# Mutations in a minibinder against proteinase inhibitor I78

The surface of proteinase inhibitor I78 covered by this 91-residue helical minibinder consisted mostly of loops, with a small contribution from the neighbouring strands. All structures and effects on binding were computed, and none was measured.

Target sequence: MATKEQWPELAGKTGAEAQAAVKADRPDVEVQVMDEGSPCTMDYRTDRVRIFVNTDGKVSGTPMCG

Starting binder sequence: SSAEEEAALRAMARELQEQYFLAMALRRAREAAPLSSAEIRRERRLVRRVKRMARQVRRHPAYERMSPQFKFILRQYERGLDRQLRELRRQ

A model of the two together, with the target as the first chain:
Amino acid sequence: MATKEQWPELAGKTGAEAQAAVKADRPDVEVQVMDEGSPCTMDYRTDRVRIFVNTDGKVSGTPMCG
Amino acid sequence: SSAEEEAALRAMARELQEQYFLAMALRRAREAAPLSSAEIRRERRLVRRVKRMARQVRRHPAYERMSPQFKFILRQYERGLDRQLRELRRQ
């Protein structure tokens, strides 16, 4: 199985649900749950998944490694 | 060259990142205390400038060669700035 790097199926889930799902699929990565529009760097890391949540607490965009 | 174009885009992205962090600092300051009209105007001007910078990054010749992660973060910046402008309209 190829290493999973994107989670399009998590769109619309809560941040907590998305974090749990990413950690279950990739226990090796650091998961950061962040508010949409919060300060974030444009660097690239293969061992990090940033999950952005909107004001409703739902995942915005597609969580992915980077 | 392709390498020179990518370096130029990355330099633009670093400047964009710095200005985005400044915009978010002004947003945070607004959440902490009532703003003067001058402060609201300052924040609005900066946010509009940062949005223009984000558009320049997206339109750059090297943009399509950047990683999906780079494009994803740019999209998050655009969403954050749009939200910030909506908040400022309510001031």

Initially, binder helix 1 lay along the target loop from G37 to M42. Helix 3 touched the same loop and extended over target F52 to the segment from S60 to G66. Each variant carried mutations in the binder and was compared with its parent, the best design so far, termed the incumbent.

## The target loop around P39 and C40

With L74->V and Y77->V, the binder was predicted to grip the target far worse. Binder Y77 had hydrogen-bonded to the backbone of target C40 and rested against C40 and M42, whereas binder L74 had only grazed that methionine. The variant could not be placed reliably. Valine lacks tyrosine's reach and hydroxyl and is a modest helix former, so either mutation may have contributed.

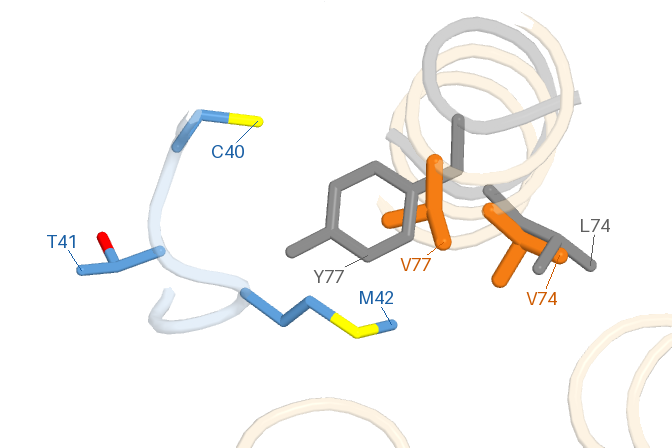
Y77->V and L74->V near target C40, T41 and M42, with old side chains in gray, new ones in orange and target residues in blue. In every panel, a dashed line is a polar contact in that particular model; some don't hold up in repeat predictions, and the text doesn't count them.

For the variant with M24->F and V57->I, the prediction was better binding, and it became the incumbent. Binder F24 lay against target P39, as the methionine had, while position 57 in helix 2 made no lasting target contact in either form. Binder Q69 gained a hydrogen bond to the target D43 backbone, and binder I73 lost contact with target R50. Aromatic rings stack well on proline, making F24 the more plausible cause, although it was not tested alone.

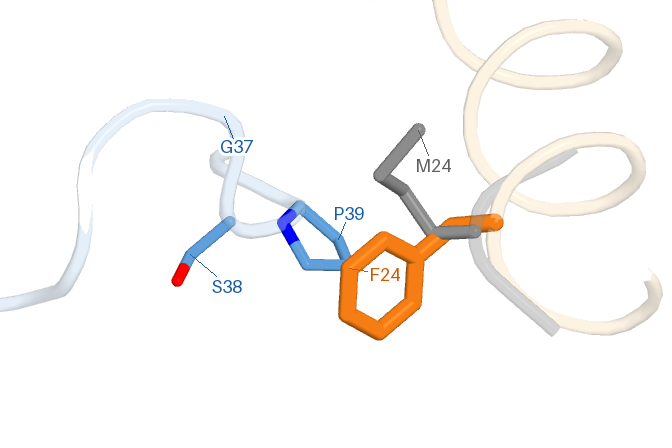
M24->F beside target G37, S38 and P39.

## Along binder helix 3

The variant with Q69->K and I73->K was predicted to lose much of the incumbent's affinity. Binder I73 had sat among target C40, M42 and F52, and binder Q69 had touched target Y44 and G66 besides bonding to D43. No dependable pose remained. Burying a charge in that nonpolar cluster was a likely cost, though not separable from the effect of K69.

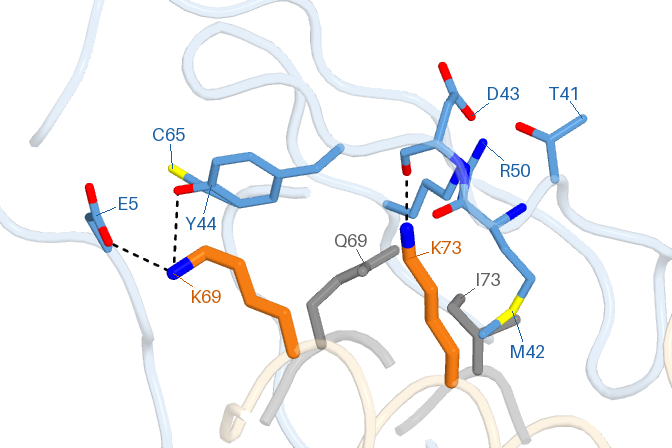
I73->K and Q69->K with target residues including M42, D43, Y44 and R50.

In the model, the variant with Q69->E and R83->K seemed to bind far less strongly than the incumbent. Binder Q69 and R83 had hydrogen-bonded to the target backbone at D43 and E36, respectively, and their replacements could not be located with confidence. Glutamate exchanges a hydrogen-bond donor for a negative charge, and lysine is shorter than arginine, so either bond may have suffered.

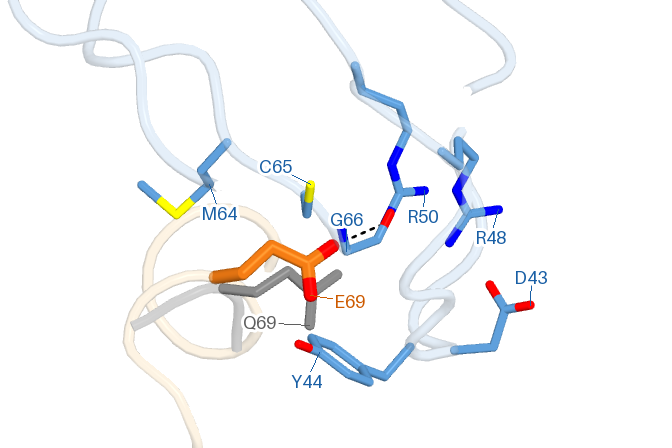
Q69->E with target residues including D43, Y44, R50 and G66.

The binder bearing Q76->N and G80->D outperformed the incumbent in predicted binding and replaced it. Binder Q76 had leaned on target F52, whereas the shorter N76 met target E36 and hydrogen-bonded to its backbone. Binder G80 had brushed target G37, and D80 found no steady partner. Contacts shifted along the helix: binder P68 reached target M64, while binder Q69 let go of target D43 and Y44. The new hydrogen bond may have helped, but neither mutation was isolated.

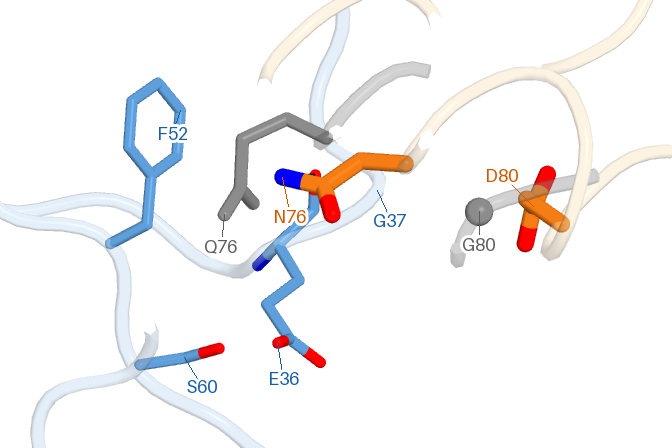
Q76->N and G80->D near target E36, G37, F52 and S60.

## Where both helices meet the P39 loop

After Q17->L, the binder was expected to bind more tightly, and the mutation was kept. Binder Q17 had touched only target T41 in the incumbent, while leucine spanned target P39, C40 and T41. A nonpolar side chain probably matched the proline ring and threonine methyl better than an amide did. Binder Y77 also reached target G37, and the improvement came despite the loss of the hydrogen bond from binder N76.

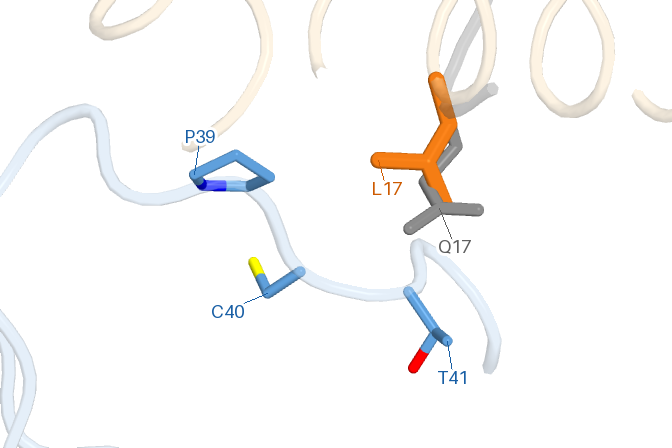
Q17->L beside target P39, C40 and T41.

With Y20->N and Y77->L, the modelled grip on the target was far weaker. Both binder tyrosines had covered target G37 and P39 and bonded to the loop's backbone, Y20 at target G37 and Y77 at target C40. The variant had no convincing pose. Removing both rings probably stripped away packing and hydrogen bonding that the smaller residues could not replace.

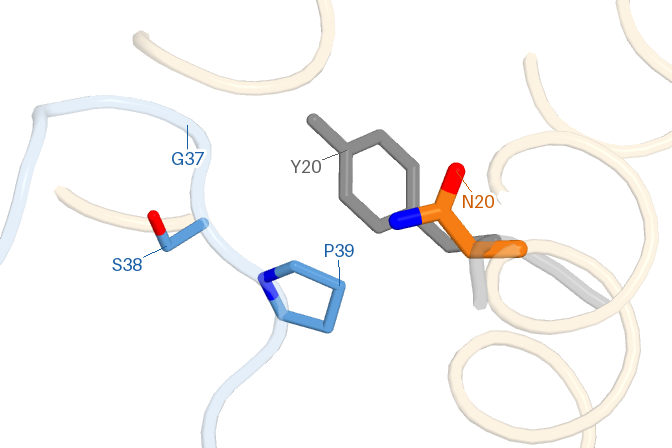
Y20->N, superimposed on the incumbent's pose, near target G37, S38 and P39.

For the variant with F21->L and Y77->H, the computed result was weaker binding. Binder L21 still touched target P39, as F21 had. Binder H77 bonded to the target backbone at S38 instead of C40 and gave up the tyrosine's packing against target G37 and P39. This suggested that a hydrogen bond could not make up for a smaller ring, although L21 may have shared the blame.

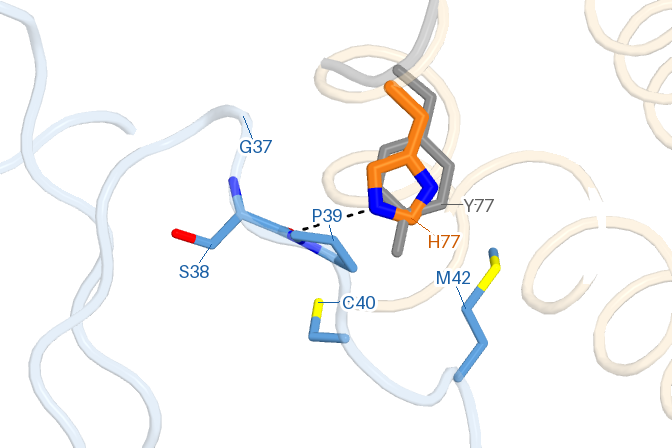
Y77->H with target G37 to C40 and M42.

The variant with F24->V and R79->T was predicted to lose a great deal of affinity. Binder F24 had rested on target P39, and binder R79 had formed a salt bridge with target E36. No trustworthy complex emerged. Valine offers proline little surface and threonine is short and uncharged, so both interactions were presumably compromised.

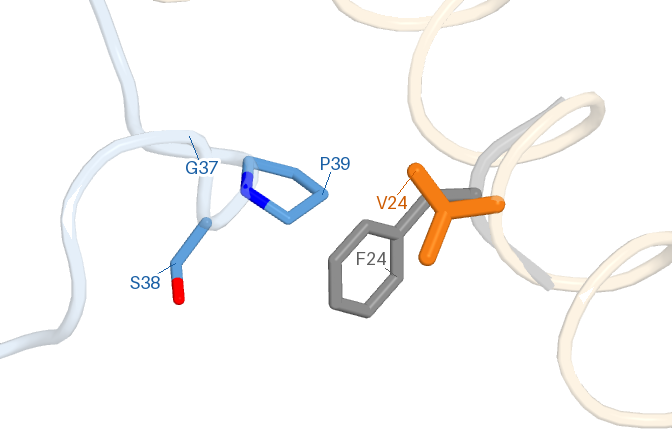
F24->V, superimposed on the incumbent's pose, near target G37, S38 and P39.

The variant with Y20->W and R79->D appeared, by prediction, to bind much less strongly than the incumbent. Its placement was uncertain. Aspartate put a negative charge where binder R79 had paired with target E36, which probably caused repulsion. The bulkier tryptophan may also have failed to reproduce the fit of binder Y20 against target G37 and P39.

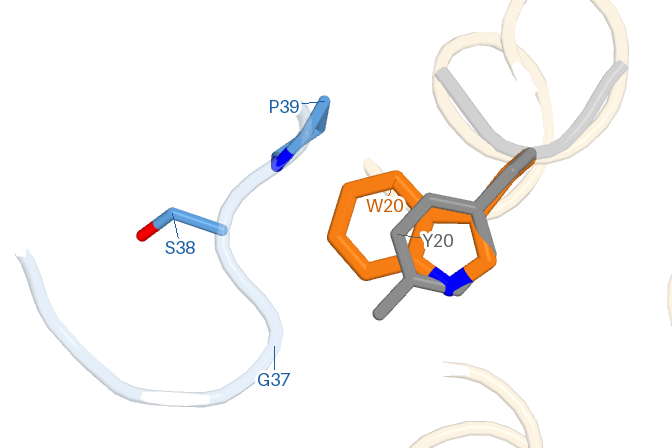
Y20->W, superimposed on the incumbent's pose, near target G37, S38 and P39.

## From the target's C-terminus across to the P39 loop

The binder bearing Q69->M performed much like the incumbent in predicted binding and was not adopted. Binder Q69 had touched target G66, whereas methionine lay against target F52 and M64. Binder A13 and L74 also reached target M42, while binder Y77 lost target G37. The added nonpolar contacts brought no evident net benefit.

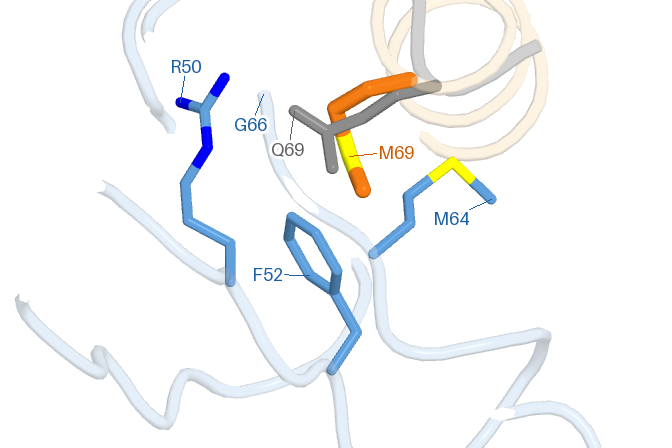
Q69->M among target R50, F52, M64 and G66.

After S36->A and Y77->W, tighter binding was predicted, and both mutations were carried forward. Binder W77 kept the tyrosine's packing against target G37 and P39, extended it to C40 and M42, and moved the backbone hydrogen bond from target C40 to S38. Binder position 36, in a loop, had no persistent target contact before or after. The indole, a broad ring with an NH donor, was therefore the likelier source of the gain, though it was not tested alone.

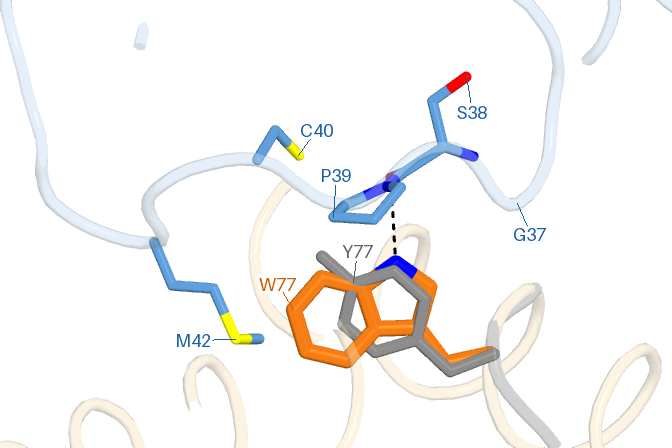
Y77->W with target G37 to C40 and M42.

With F21->Y and F24->L, the binder was computed to hold the target far more weakly. Both binder positions touched target P39 before and after, so the contacts did not explain the drop. A hydroxyl in nonpolar surroundings and the loss of ring stacking were possible causes.

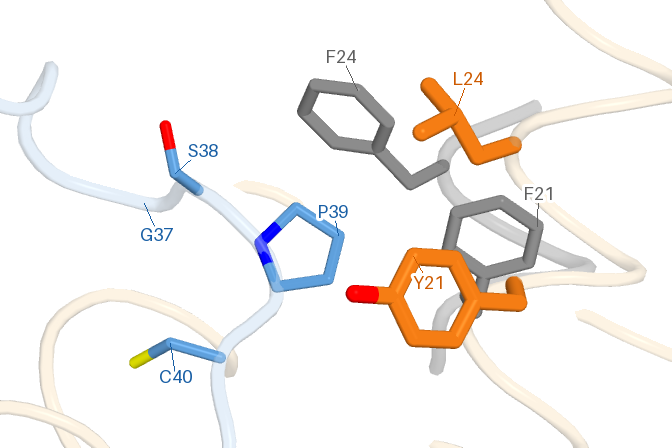
F24->L and F21->Y beside target G37 to C40.

For the variant with Q69->L and D80->H, the prediction was poorer binding. Binder L69 retained the glutamine's contacts with target M64 and G66. Binder D80 had only skimmed target G37, whereas H80 settled against target E36 and G37, and binder N76 regained its bond to the E36 backbone. These added contacts offered no reason for the decline.

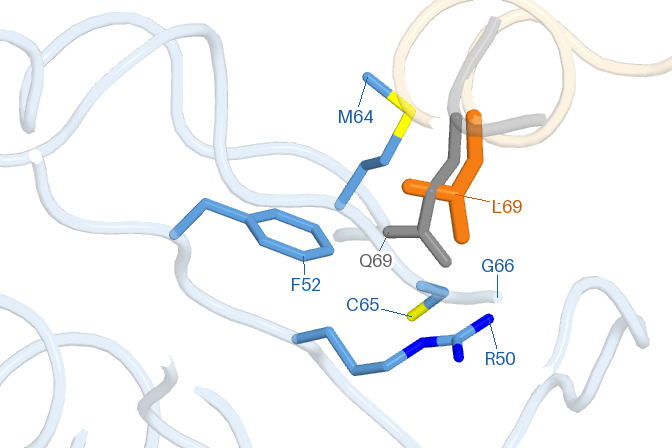
Q69->L with target residues including F52, M64 and G66.

The variant with F24->L and F72->I was expected to lose affinity. Binder L24 stayed on target P39, but where binder F72 had covered target F52, S60 and G61, isoleucine made only glancing contact with target M64. Uncovering that patch was a plausible cost. However, both variants containing F24->L fared worse, so that mutation may also have mattered.

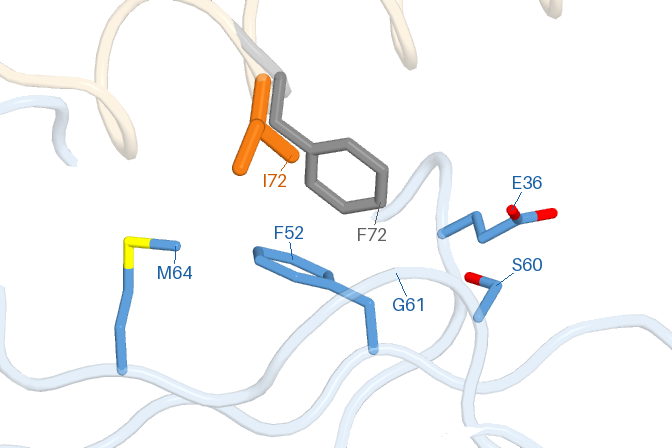
F72->I with target residues including F52, S60, G61 and M64.

The variant with Q69->Y and I73->Y seemed, as modelled, to bind far less strongly than the incumbent. Binder Q69 had lain against target M64 and G66, and binder I73 among target C40, M42 and F52. No reliable pose was found. Tyrosine was perhaps too large or polar for the isoleucine's niche, although its effect at position 69 could not be separated.

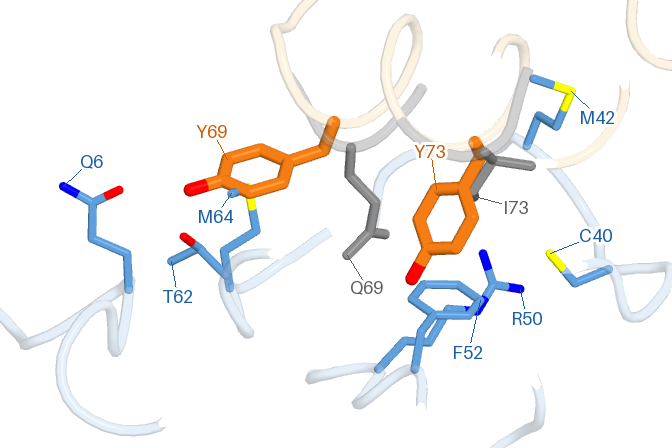
I73->Y and Q69->Y, superimposed on the incumbent's pose, with target residues including C40, M42, F52 and M64.

## The interface as a whole

The best design combined Q17->L, M24->F, S36->A, V57->I, Q76->N, Y77->W and G80->D. It was predicted to bind far better than the starting binder, with a confidently modelled interface.

Final binder sequence: SSAEEEAALRAMARELLEQYFLAFALRRAREAAPLASAEIRRERRLVRRVKRMARQIRRHPAYERMSPQFKFILRNWERDLDRQLRELRRQ

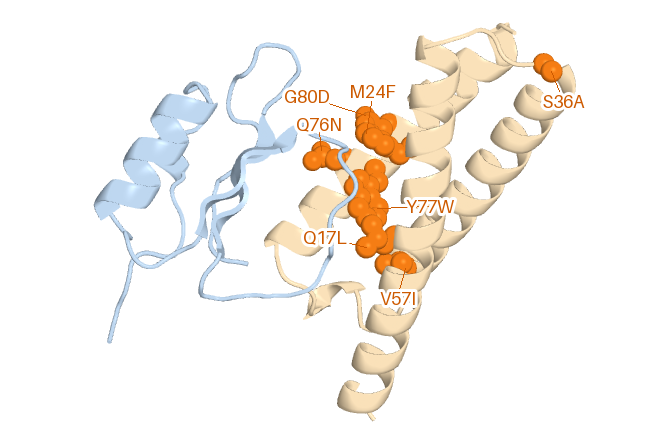
The final complex, with the target in pale blue, the binder in pale orange and side chains that differ from the start as orange spheres.

The predictions favored a binder that enclosed the target's P39 loop in nonpolar and aromatic side chains: leucine at 17, tyrosine at 20, phenylalanine at 21 and 24, and tryptophan at 77. Binder Y20 and W77 also hydrogen-bonded to the loop's backbone. On helix 3, the favored design kept hydrophobic F70, F72 and I73 over the surface around target M42 and F52, with binder N76 against target E36. Binder position 69 accepted methionine in place of glutamine without a gain.

The predictions argued against smaller side chains at the binder's aromatic positions 20, 21, 24, 72 and 77, against lysine or tyrosine at 73, and against replacing arginine at 79 or 83. Greater bulk was no general remedy, since variants containing binder W20, Y21 or H80 also fell behind. All these cautions came from paired mutations, so they applied more firmly to the combinations than to any single residue.